# Nanobody design against a DinB superfamily protein

The target was a DinB superfamily protein from unclassified Phycisphaerae.

Target sequence: MHIAKSGITGSFASLQAVLGQLADVLAALNDEQYVRQPVGVIDGSFGGHVRHCLDHCESLCRGAASGLIDYDQRERGTPVETSRTAALAAIASIERSLAALDDAALTLPLRVTTLLAGDRAAITSDSSLGRELAFVLSHTVHHYALLAAICRTLGVPTPARFGFAPSTISYLDSPACAR

Starting nanobody, numbered sequentially along the chain: QVQLQESGGGLVQAGGSLTLSCAVSGLTFSSYNFGWFRQAPGKEREFVAAIWKFDDSTYYTDSVKGRFTISRDNAKNTVFLQMNSLKPEDTAVYYCAATVLASIVYLKSPEHMDYWGQGTQVTVSS

A model of the two together, with the target as the first chain:
Amino acid sequence: MHIAKSGITGSFASLQAVLGQLADVLAALNDEQYVRQPVGVIDGSFGGHVRHCLDHCESLCRGAASGLIDYDQRERGTPVETSRTAALAAIASIERSLAALDDAALTLPLRVTTLLAGDRAAITSDSSLGRELAFVLSHTVHHYALLAAICRTLGVPTPARFGFAPSTISYLDSPACAR
Amino acid sequence: QVQLQESGGGLVQAGGSLTLSCAVSGLTFSSYNFGWFRQAPGKEREFVAAIWKFDDSTYYTDSVKGRFTISRDNAKNTVFLQMNSLKPEDTAVYYCAATVLASIVYLKSPEHMDYWGQGTQVTVSS
Repeated sequence: MHIAKSGITGSFASLQAVLGQLADVLAALNDEQYVRQPVGVIDGSFGGHVRHCLDHCESLCRGAASGLIDYDQRERGTPVETSRTAALAAIASIERSLAALDDAALTLPLRVTTLLAGDRAAITSDSSLGRELAFVLSHTVHHYALLAAICRTLGVPTPARFGFAPSTISYLDSPACAR
Repeated sequence: QVQLQESGGGLVQAGGSLTLSCAVSGLTFSSYNFGWFRQAPGKEREFVAAIWKFDDSTYYTDSVKGRFTISRDNAKNTVFLQMNSLKPEDTAVYYCAATVLASIVYLKSPEHMDYWGQGTQVTVSS
């Protein structure tokens, strides 16, 4: 996917764009490919990685409303890991939440709860919605690199620049790089 | 109060051309993807064309590829559908629609549209 030169209207649109890439890839898979364990490539099925990404995105969206994020506190019982239809519905829900946010929200203060390395006690840290957006975007793009590897083993094409960080795309499109 | 107002419909002979317009108000125009759908009598509403908000990439149903062109004018908050080489099978009510969702899967789906226009009739006589 190219970095859009027109139509971008806010920082949350970057996360929307990468979620759109994922939805396009989901449409190109079948359900058996979605849940298949890719032996010898990476740990976890395509669906497992998708569930993990969408859990983080959902936590970001809830944090925008509540001021609190716990990335380890997840909605239980969702079929996102095993159902492409459920994953697509979750993506649509997240995108609608992101579309309701504007750049004024980037400075919203947040508290983030994190479990450290098998620690029984959680630590709560100060943050902002903009900082957590950057984290969730980076986390999502990292998993896309893994998803691209799975797609290669399956023979499924991915969008151009799928799994590229926004900063990498900006550098590649810059005049300095083009020389 | 979001409003999508279509215009430009009418009666045209087969082989002719029409331009549909969709004037959009009450939303941030650059934040939405736009599409055209159509509904013939007794049929379900079907996807015709869409324009993607990030780079203006366009998508078309197979039966209109090469004949129809979707475009938009961000300064006028207006979406267009240029329809050339019209056929009697193109007769339908044409609807403008908008969604914030960023994937072609959603752009082609009536159930994922956030807003709809009232529709404009296009009739192609043989």

All structures and outcomes here were computed rather than measured, and real binding may differ.

## The CDR3 base and the CDR1 edge

The first step was Asp114Thr, at the base of the nanobody's CDR3 loop, where the aspartate formed a salt bridge with the target's Arg96. Predicted affinity fell, and the starting design was kept. The variant could not be placed reliably on the target, so its contacts were unknown. Threonine has no charge to pair with an arginine, which made loss of the salt bridge the likely cause.

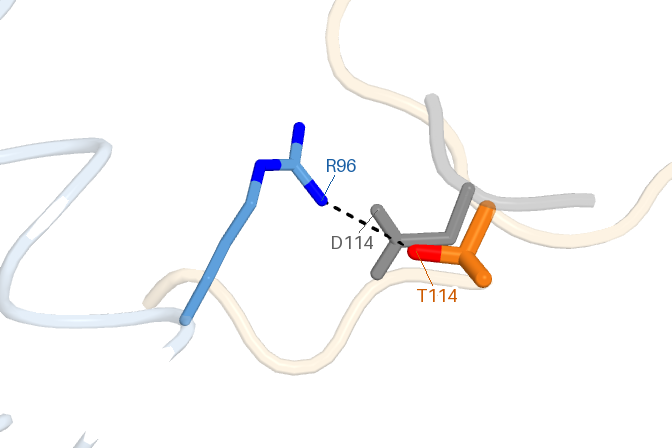
Asp114Thr beside target Arg96, with the old side chain in gray, the new one in orange and the target's residues in blue. In every panel, a dashed line is a polar contact in that particular model; the description keeps to bonds found in a majority of the models.

Next came Ser30Lys in CDR1, replacing a serine that only grazed the target's Gly7. The mutation was predicted to be tolerated but brought no gain and was not kept. The lysine found no lasting partner on the target, probably because this position lay at the rim, where a long side chain can reach into solvent.

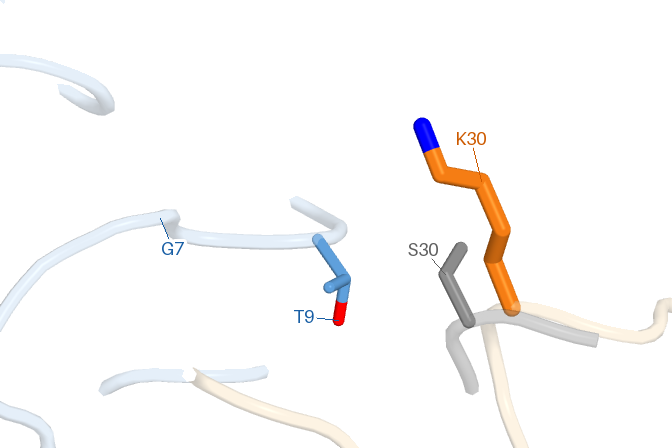
Ser30Lys with target Gly7 and Thr9.

## CDR3 along the target's helices

Leu101Asp and Ala102Arg were made together. Leu101 rested against the target's Ala92, Glu95 and Arg96, while Ala102 touched target Gln16 and hydrogen-bonded through its backbone to Glu95. The calculation disfavored the pair, and it was dropped. No dependable complex emerged. Aspartate may have spoiled the leucine's nonpolar packing, or arginine may have been too large for the space between the helices, but the effects could not be separated.

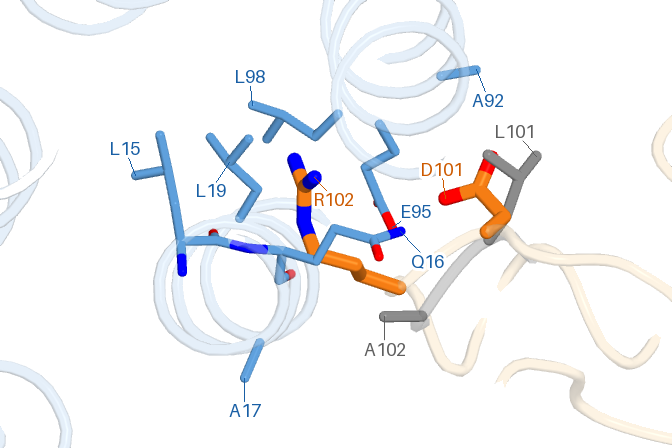
Leu101Asp and Ala102Arg laid onto the earlier design's pose, with target residues including Gln16, Ala92 and Glu95.

Ser103Thr added a methyl group to a serine that lay against the target's Gly20 and hydrogen-bonded to its Asp24. This was predicted to be damaging, so serine stayed. The variant's position on the target was uncertain. Since threonine keeps the hydroxyl, bulk was the likelier problem: a side chain facing a glycine can sit very near the helix backbone, with little room to branch.

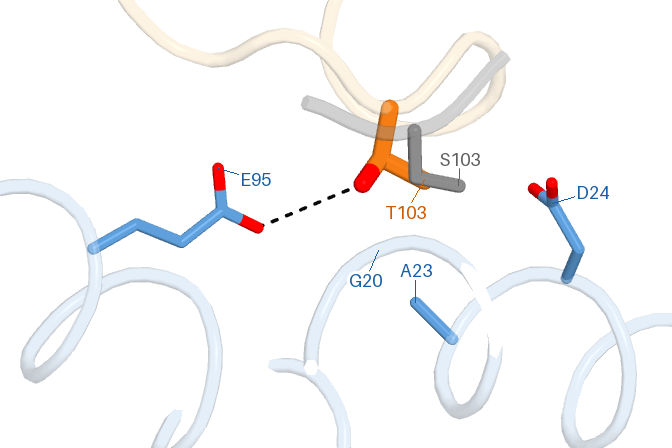
Ser103Thr with target Gly20, Ala23, Asp24 and Glu95.

Asp114Lys reversed the charge of the residue paired with the target's Arg96. Predicted affinity fell relative to the starting design, and the mutation was discarded. The model settled on no clear arrangement, but lysine would be expected to replace an attraction to the arginine with a repulsion.

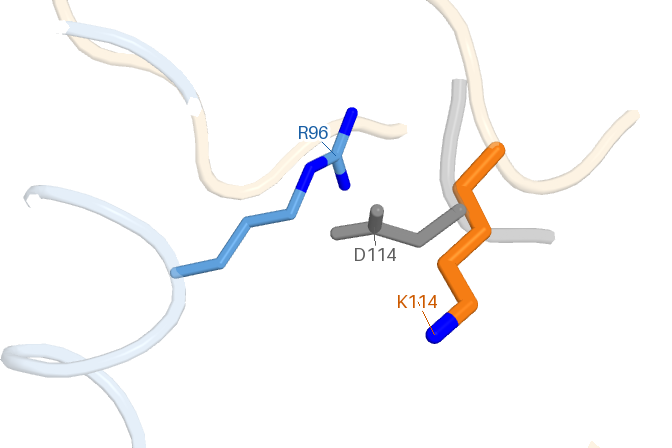
Asp114Lys beside target Arg96.

Val100Leu lengthened a residue that touched the target's Arg96 and Ala99 and made a backbone hydrogen bond to its Gln16. It was disfavored by the calculation and set aside. Without a trustworthy structure the reason remained a guess, though leucine's extra reach may have pushed the loop away from Gln16.

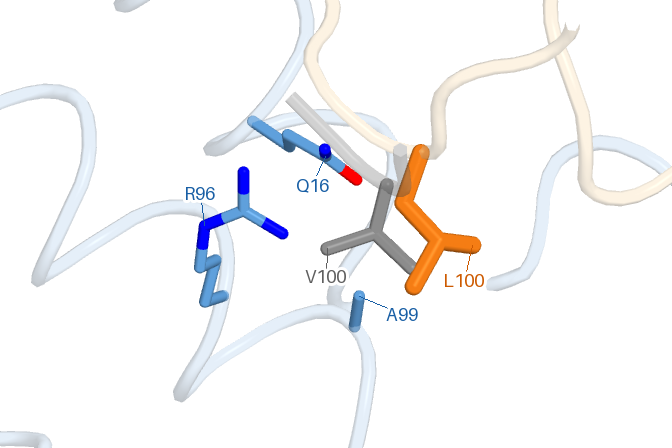
Val100Leu with target Gln16, Arg96 and Ala99.

The following step combined Ser30Arg, at the light CDR1 contact with target Gly7, and Ser103Pro, at the CDR3 contact with target Gly20 and Asp24. Together they were predicted to be damaging, and neither was kept. The binding geometry was unresolved. Proline was the stronger suspect, since it removes the hydroxyl and constrains the backbone, and position 30 had already accepted a positive charge. Neither mutation was tested alone, however.

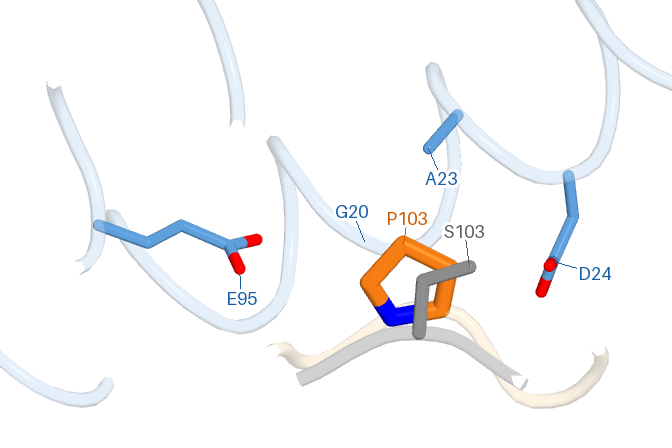
Ser103Pro with target Gly20, Ala23, Asp24 and Glu95.

Asp114Ile put a branched hydrocarbon in place of the acid that bridged to the target's Arg96. The calculation disfavored it, leaving the starting design as the best design so far. This variant also lacked a reliable placement. Polar, positive and nonpolar replacements had now all fared worse, which pointed to the negative charge as the useful feature.

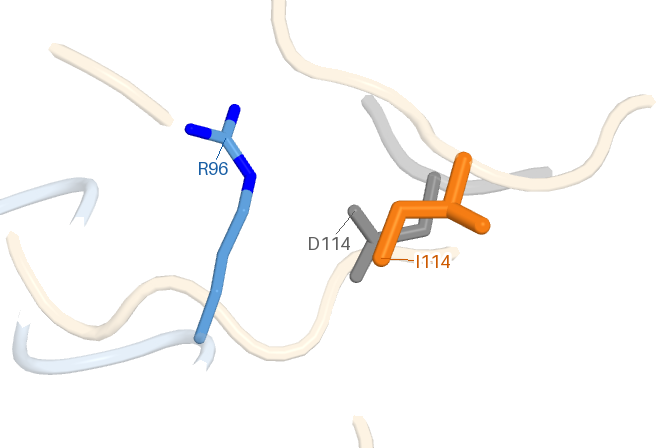
Asp114Ile beside target Arg96.

## The CDR3 tip

Ile104Leu changed the branching of a residue that bonded to the target's Asp24 through its backbone. Predicted affinity stayed about level, and isoleucine was retained. The leucine only brushed Asp24. Elsewhere, the nanobody's Phe54 left target Ala4, and its Tyr106 and His112 lost their hydrogen bonds to target Ala92 and Arg96, respectively. The contacts did not explain why these losses cost so little.

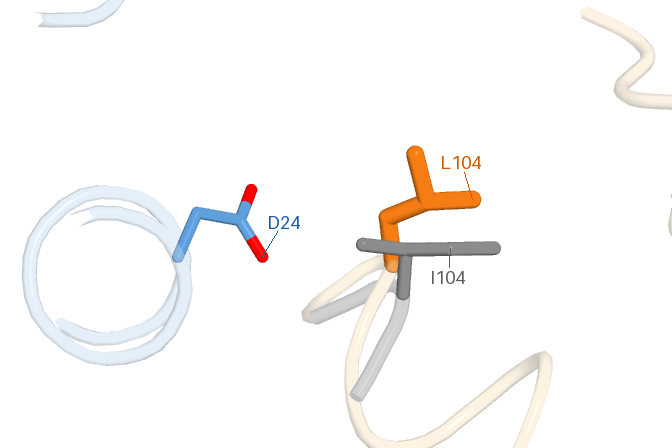
Ile104Leu beside target Asp24.

Tyr106Glu replaced a ring that lay across the target's Ala23, Leu88, Ile91 and Ala92 and hydrogen-bonded to the backbone of Leu88 and Ala92. The mutation was predicted to be damaging and went no further. No convincing complex was obtained. The patch is made of hydrocarbon side chains, so glutamate probably gave up the ring's packing while finding nothing to offset its charge.

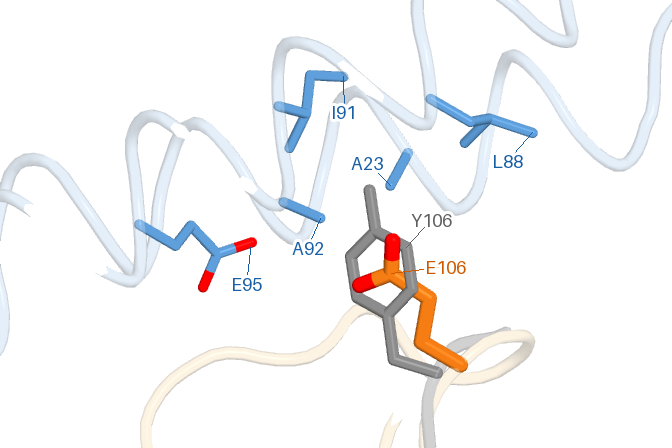
Tyr106Glu laid onto the earlier design's pose, with target Ala23, Leu88, Ile91, Ala92 and Glu95.

Ala102Thr enlarged the small residue that touched the target's Gln16 and made a backbone hydrogen bond to its Glu95. Predicted affinity rose sharply, and this became the best design so far. Threonine kept that backbone bond, fitted against both Gln16 and Glu95, and added hydrogen bonds to Glu95 and to the target backbone at Gln16 and Gly20. It apparently tied the two helical stretches to the loop with a side chain compact enough to fit between them. The gain came even though the nanobody's Phe54 lost target Ala4 and its Tyr106 lost the bond to Ala92.

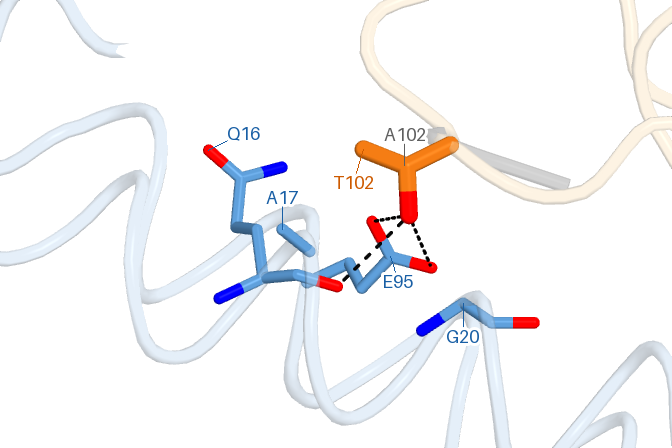
Ala102Thr with target Gln16, Ala17, Gly20 and Glu95.

## The aromatic contacts and flanking loops

With Thr102 in place, the next step made Ser31Lys and Tyr106Phe. Ser31 in CDR1 had no stable target contact, while Tyr106 covered the nonpolar patch and still bonded to the backbone of target Leu88. The calculation favored the pair, and both were carried forward.

Lys31 hydrogen-bonded to the backbone of target Ala99. Phe106 stayed against target Ala23, Leu88 and Ala92, without the Ile91 contact or the hydroxyl's bond. The nanobody's Val105 now met target Asp24 and Ala27 and bonded to Asp24 through its backbone, while Ser103 lost its own bond to that aspartate. The benefit could have come from the lysine, a resettled CDR3 tip, or both.

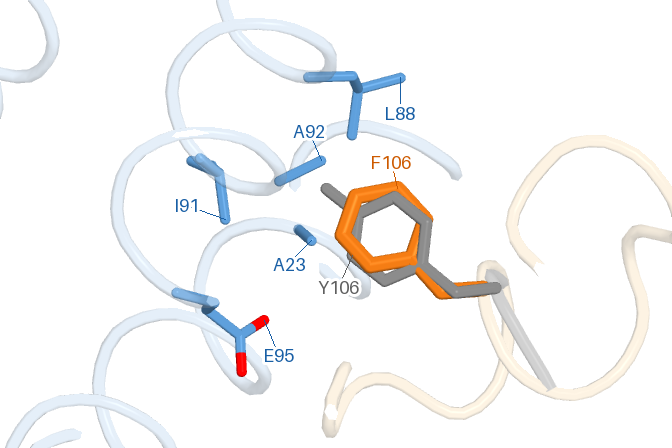
Tyr106Phe with target Ala23, Leu88, Ile91, Ala92 and Glu95.

Phe54Trp and His112Thr followed. In the best design so far, Phe54 of CDR2 lay against the target's Ala13, Ala17 and Pro166, and His112 of CDR3 made a backbone hydrogen bond to target Arg96. The pair was predicted to be tolerated, with no clear advantage, and was not adopted. Trp54 kept both alanines and exchanged Pro166 for target Gly7 and Ile8. Thr112 preserved the bond to Arg96, as a backbone contact often allows. The nanobody's Ser103 regained its bond to target Asp24, but Val105 lost its contacts, so gains and losses may have cancelled.

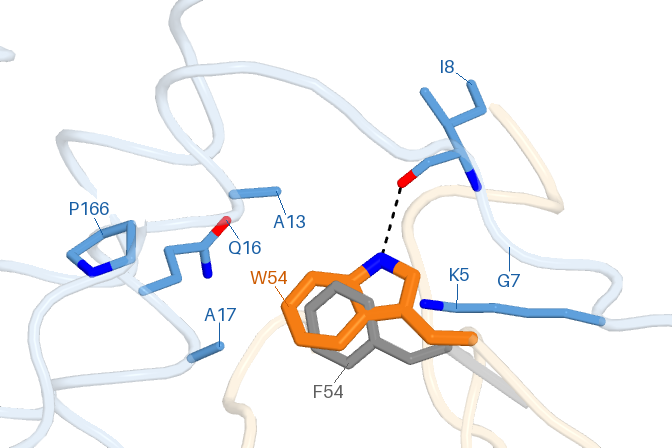
Phe54Trp with target residues including Gly7, Ile8, Ala13, Ala17 and Pro166.

## The middle of CDR3

Thr102Ser removed a methyl group from the threonine that touched and hydrogen-bonded to both Gln16 and Glu95 of the target. Predicted affinity fell steeply, so threonine remained. Serine kept the hydrogen bonds to Glu95 but lost the close fit against both residues and the bond to the Gln16 backbone. The nanobody's Phe54 gained contact with Gln16, and its Val105 no longer rested on target Asp24. A hydroxyl alone was evidently not enough: the methyl probably filled space and helped orient it.

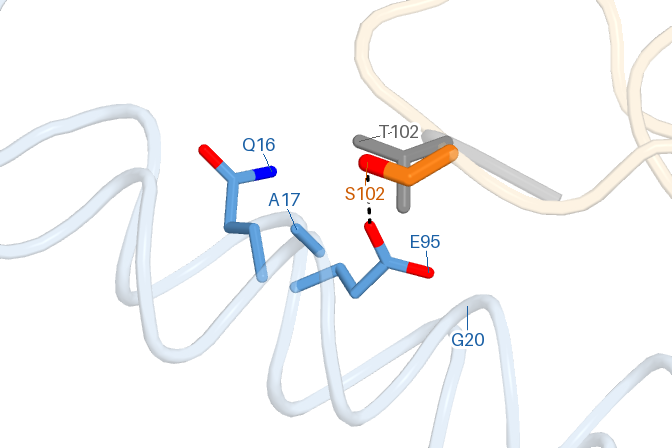
Thr102Ser with target Gln16, Ala17, Gly20 and Glu95.

Ser103Glu introduced a long acidic side chain where serine sat against the target's Gly20. It was strongly disfavored by the calculation and was rejected. The model could not seat this variant with any certainty. Crowding would fit the earlier threonine and proline results, and repulsion from the target's nearby Asp24 and Glu95 may have added to it.

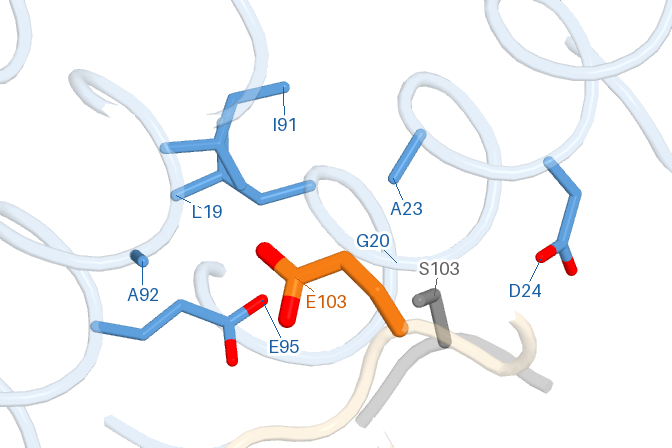
Ser103Glu with target residues including Gly20, Ala23, Asp24 and Glu95.

Leu101Phe and Ile104Thr shared a step. Leu101 lay against the target's Ala92, Glu95 and Arg96, and the Ile104 backbone bonded to target Asp24. The combination was predicted to be very damaging and was dropped. Yet Phe101 touched the same residues as leucine, and Thr104 kept the backbone bond and added a side-chain bond to Asp24. The visible losses were at target Arg96, which parted from the nanobody's Val100 and His112. The larger ring may have displaced the arginine, but the contacts did not account well for so large a fall, and neither mutation was isolated.

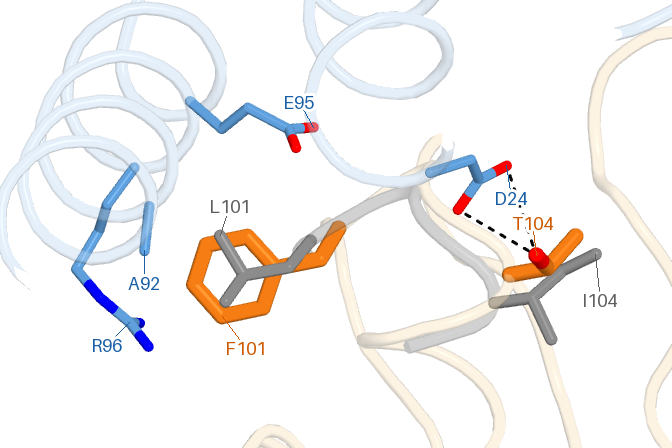
Leu101Phe and Ile104Thr with target Asp24, Ala92, Glu95 and Arg96.

## The nonpolar patches under CDR3 and CDR2

Phe106Trp enlarged the ring resting on the target's Ala23, Leu88 and Ala92. This was predicted to be advantageous and gave a new best design so far. Tryptophan held those contacts and also reached target Ile91. The nanobody's Ser103 recovered its hydrogen bond to target Asp24, this time with Val105 still engaged, although His112 lost its bond to target Arg96. The broader ring probably covered the nonpolar patch more completely.

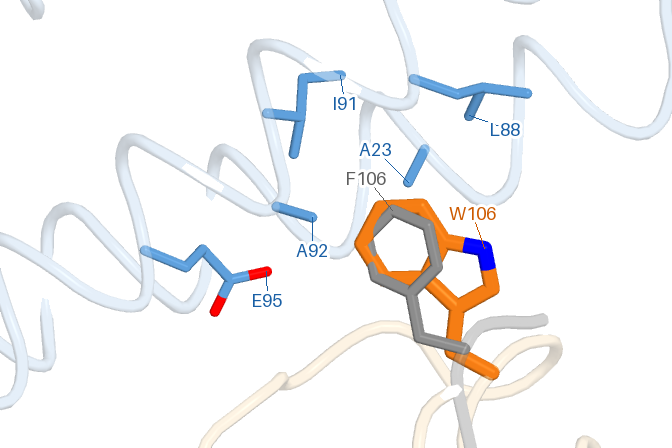
Phe106Trp with target Ala23, Leu88, Ile91, Ala92 and Glu95.

Phe54Tyr added a hydroxyl to the CDR2 ring, which now touched the target's Thr9, Ala13, Ala17 and Pro166. Predicted affinity was essentially unchanged, and phenylalanine stayed. Tyrosine lost Thr9, kept the other contacts and hydrogen-bonded to the backbone of Ala13 and Ala17. Those bonds may only have repaid the cost of taking the hydroxyl out of water.

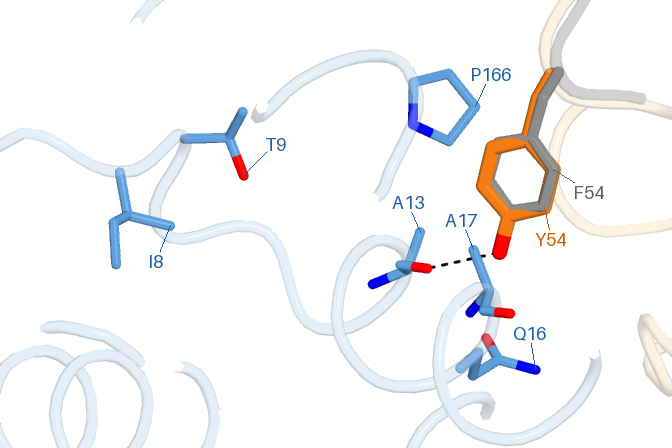
Phe54Tyr with target residues including Thr9, Ala13, Ala17 and Pro166.

## The whole interface

The best design overall carried Ser31Lys, Ala102Thr and Tyr106Trp, the last reached by way of phenylalanine. Its predicted affinity was far above that of the starting nanobody, and its interface was modelled with confidence.

Final sequence: QVQLQESGGGLVQAGGSLTLSCAVSGLTFSKYNFGWFRQAPGKEREFVAAIWKFDDSTYYTDSVKGRFTISRDNAKNTVFLQMNSLKPEDTAVYYCAATVLTSIVWLKSPEHMDYWGQGTQVTVSS

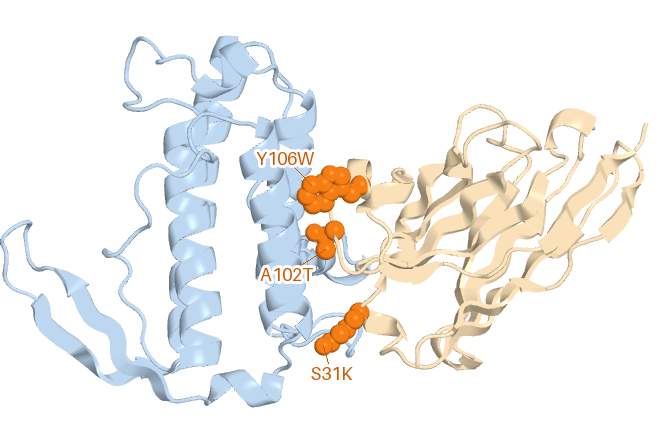
The final complex, with the target in pale blue, the nanobody in pale orange and the side chains changed by Ser31Lys, Ala102Thr and Tyr106Trp as orange spheres.

The predictions favored a binder that laid CDR3 residues 100 to 106 across two helical stretches of the target, Gln16 to Ala27 and Leu88 to Ala99. The clearest preference was for threonine at binder position 102, which combined packing and hydrogen bonding between target Gln16 and Glu95 and did far better than alanine or serine. At position 106 they favored a large aromatic ring over target Ala23, Leu88, Ile91 and Ala92, with tryptophan ahead of phenylalanine. They also favored keeping a small serine at 103 opposite target Gly20, valine at 100, and aspartate at 114 to pair with target Arg96. The binder's Leu101 and Lys31 belonged to the favored design, but their positions were changed only in paired steps.

The calculation was more permissive at binder position 30, among aromatic rings at 54, and between isoleucine and leucine at 104. It argued against extra bulk at 100 or 103, an acid at 103 or 106, and loss of the negative charge at 114. New hydrogen bonds did not reliably raise predicted affinity, and the largest gain came where they were accompanied by a close fit.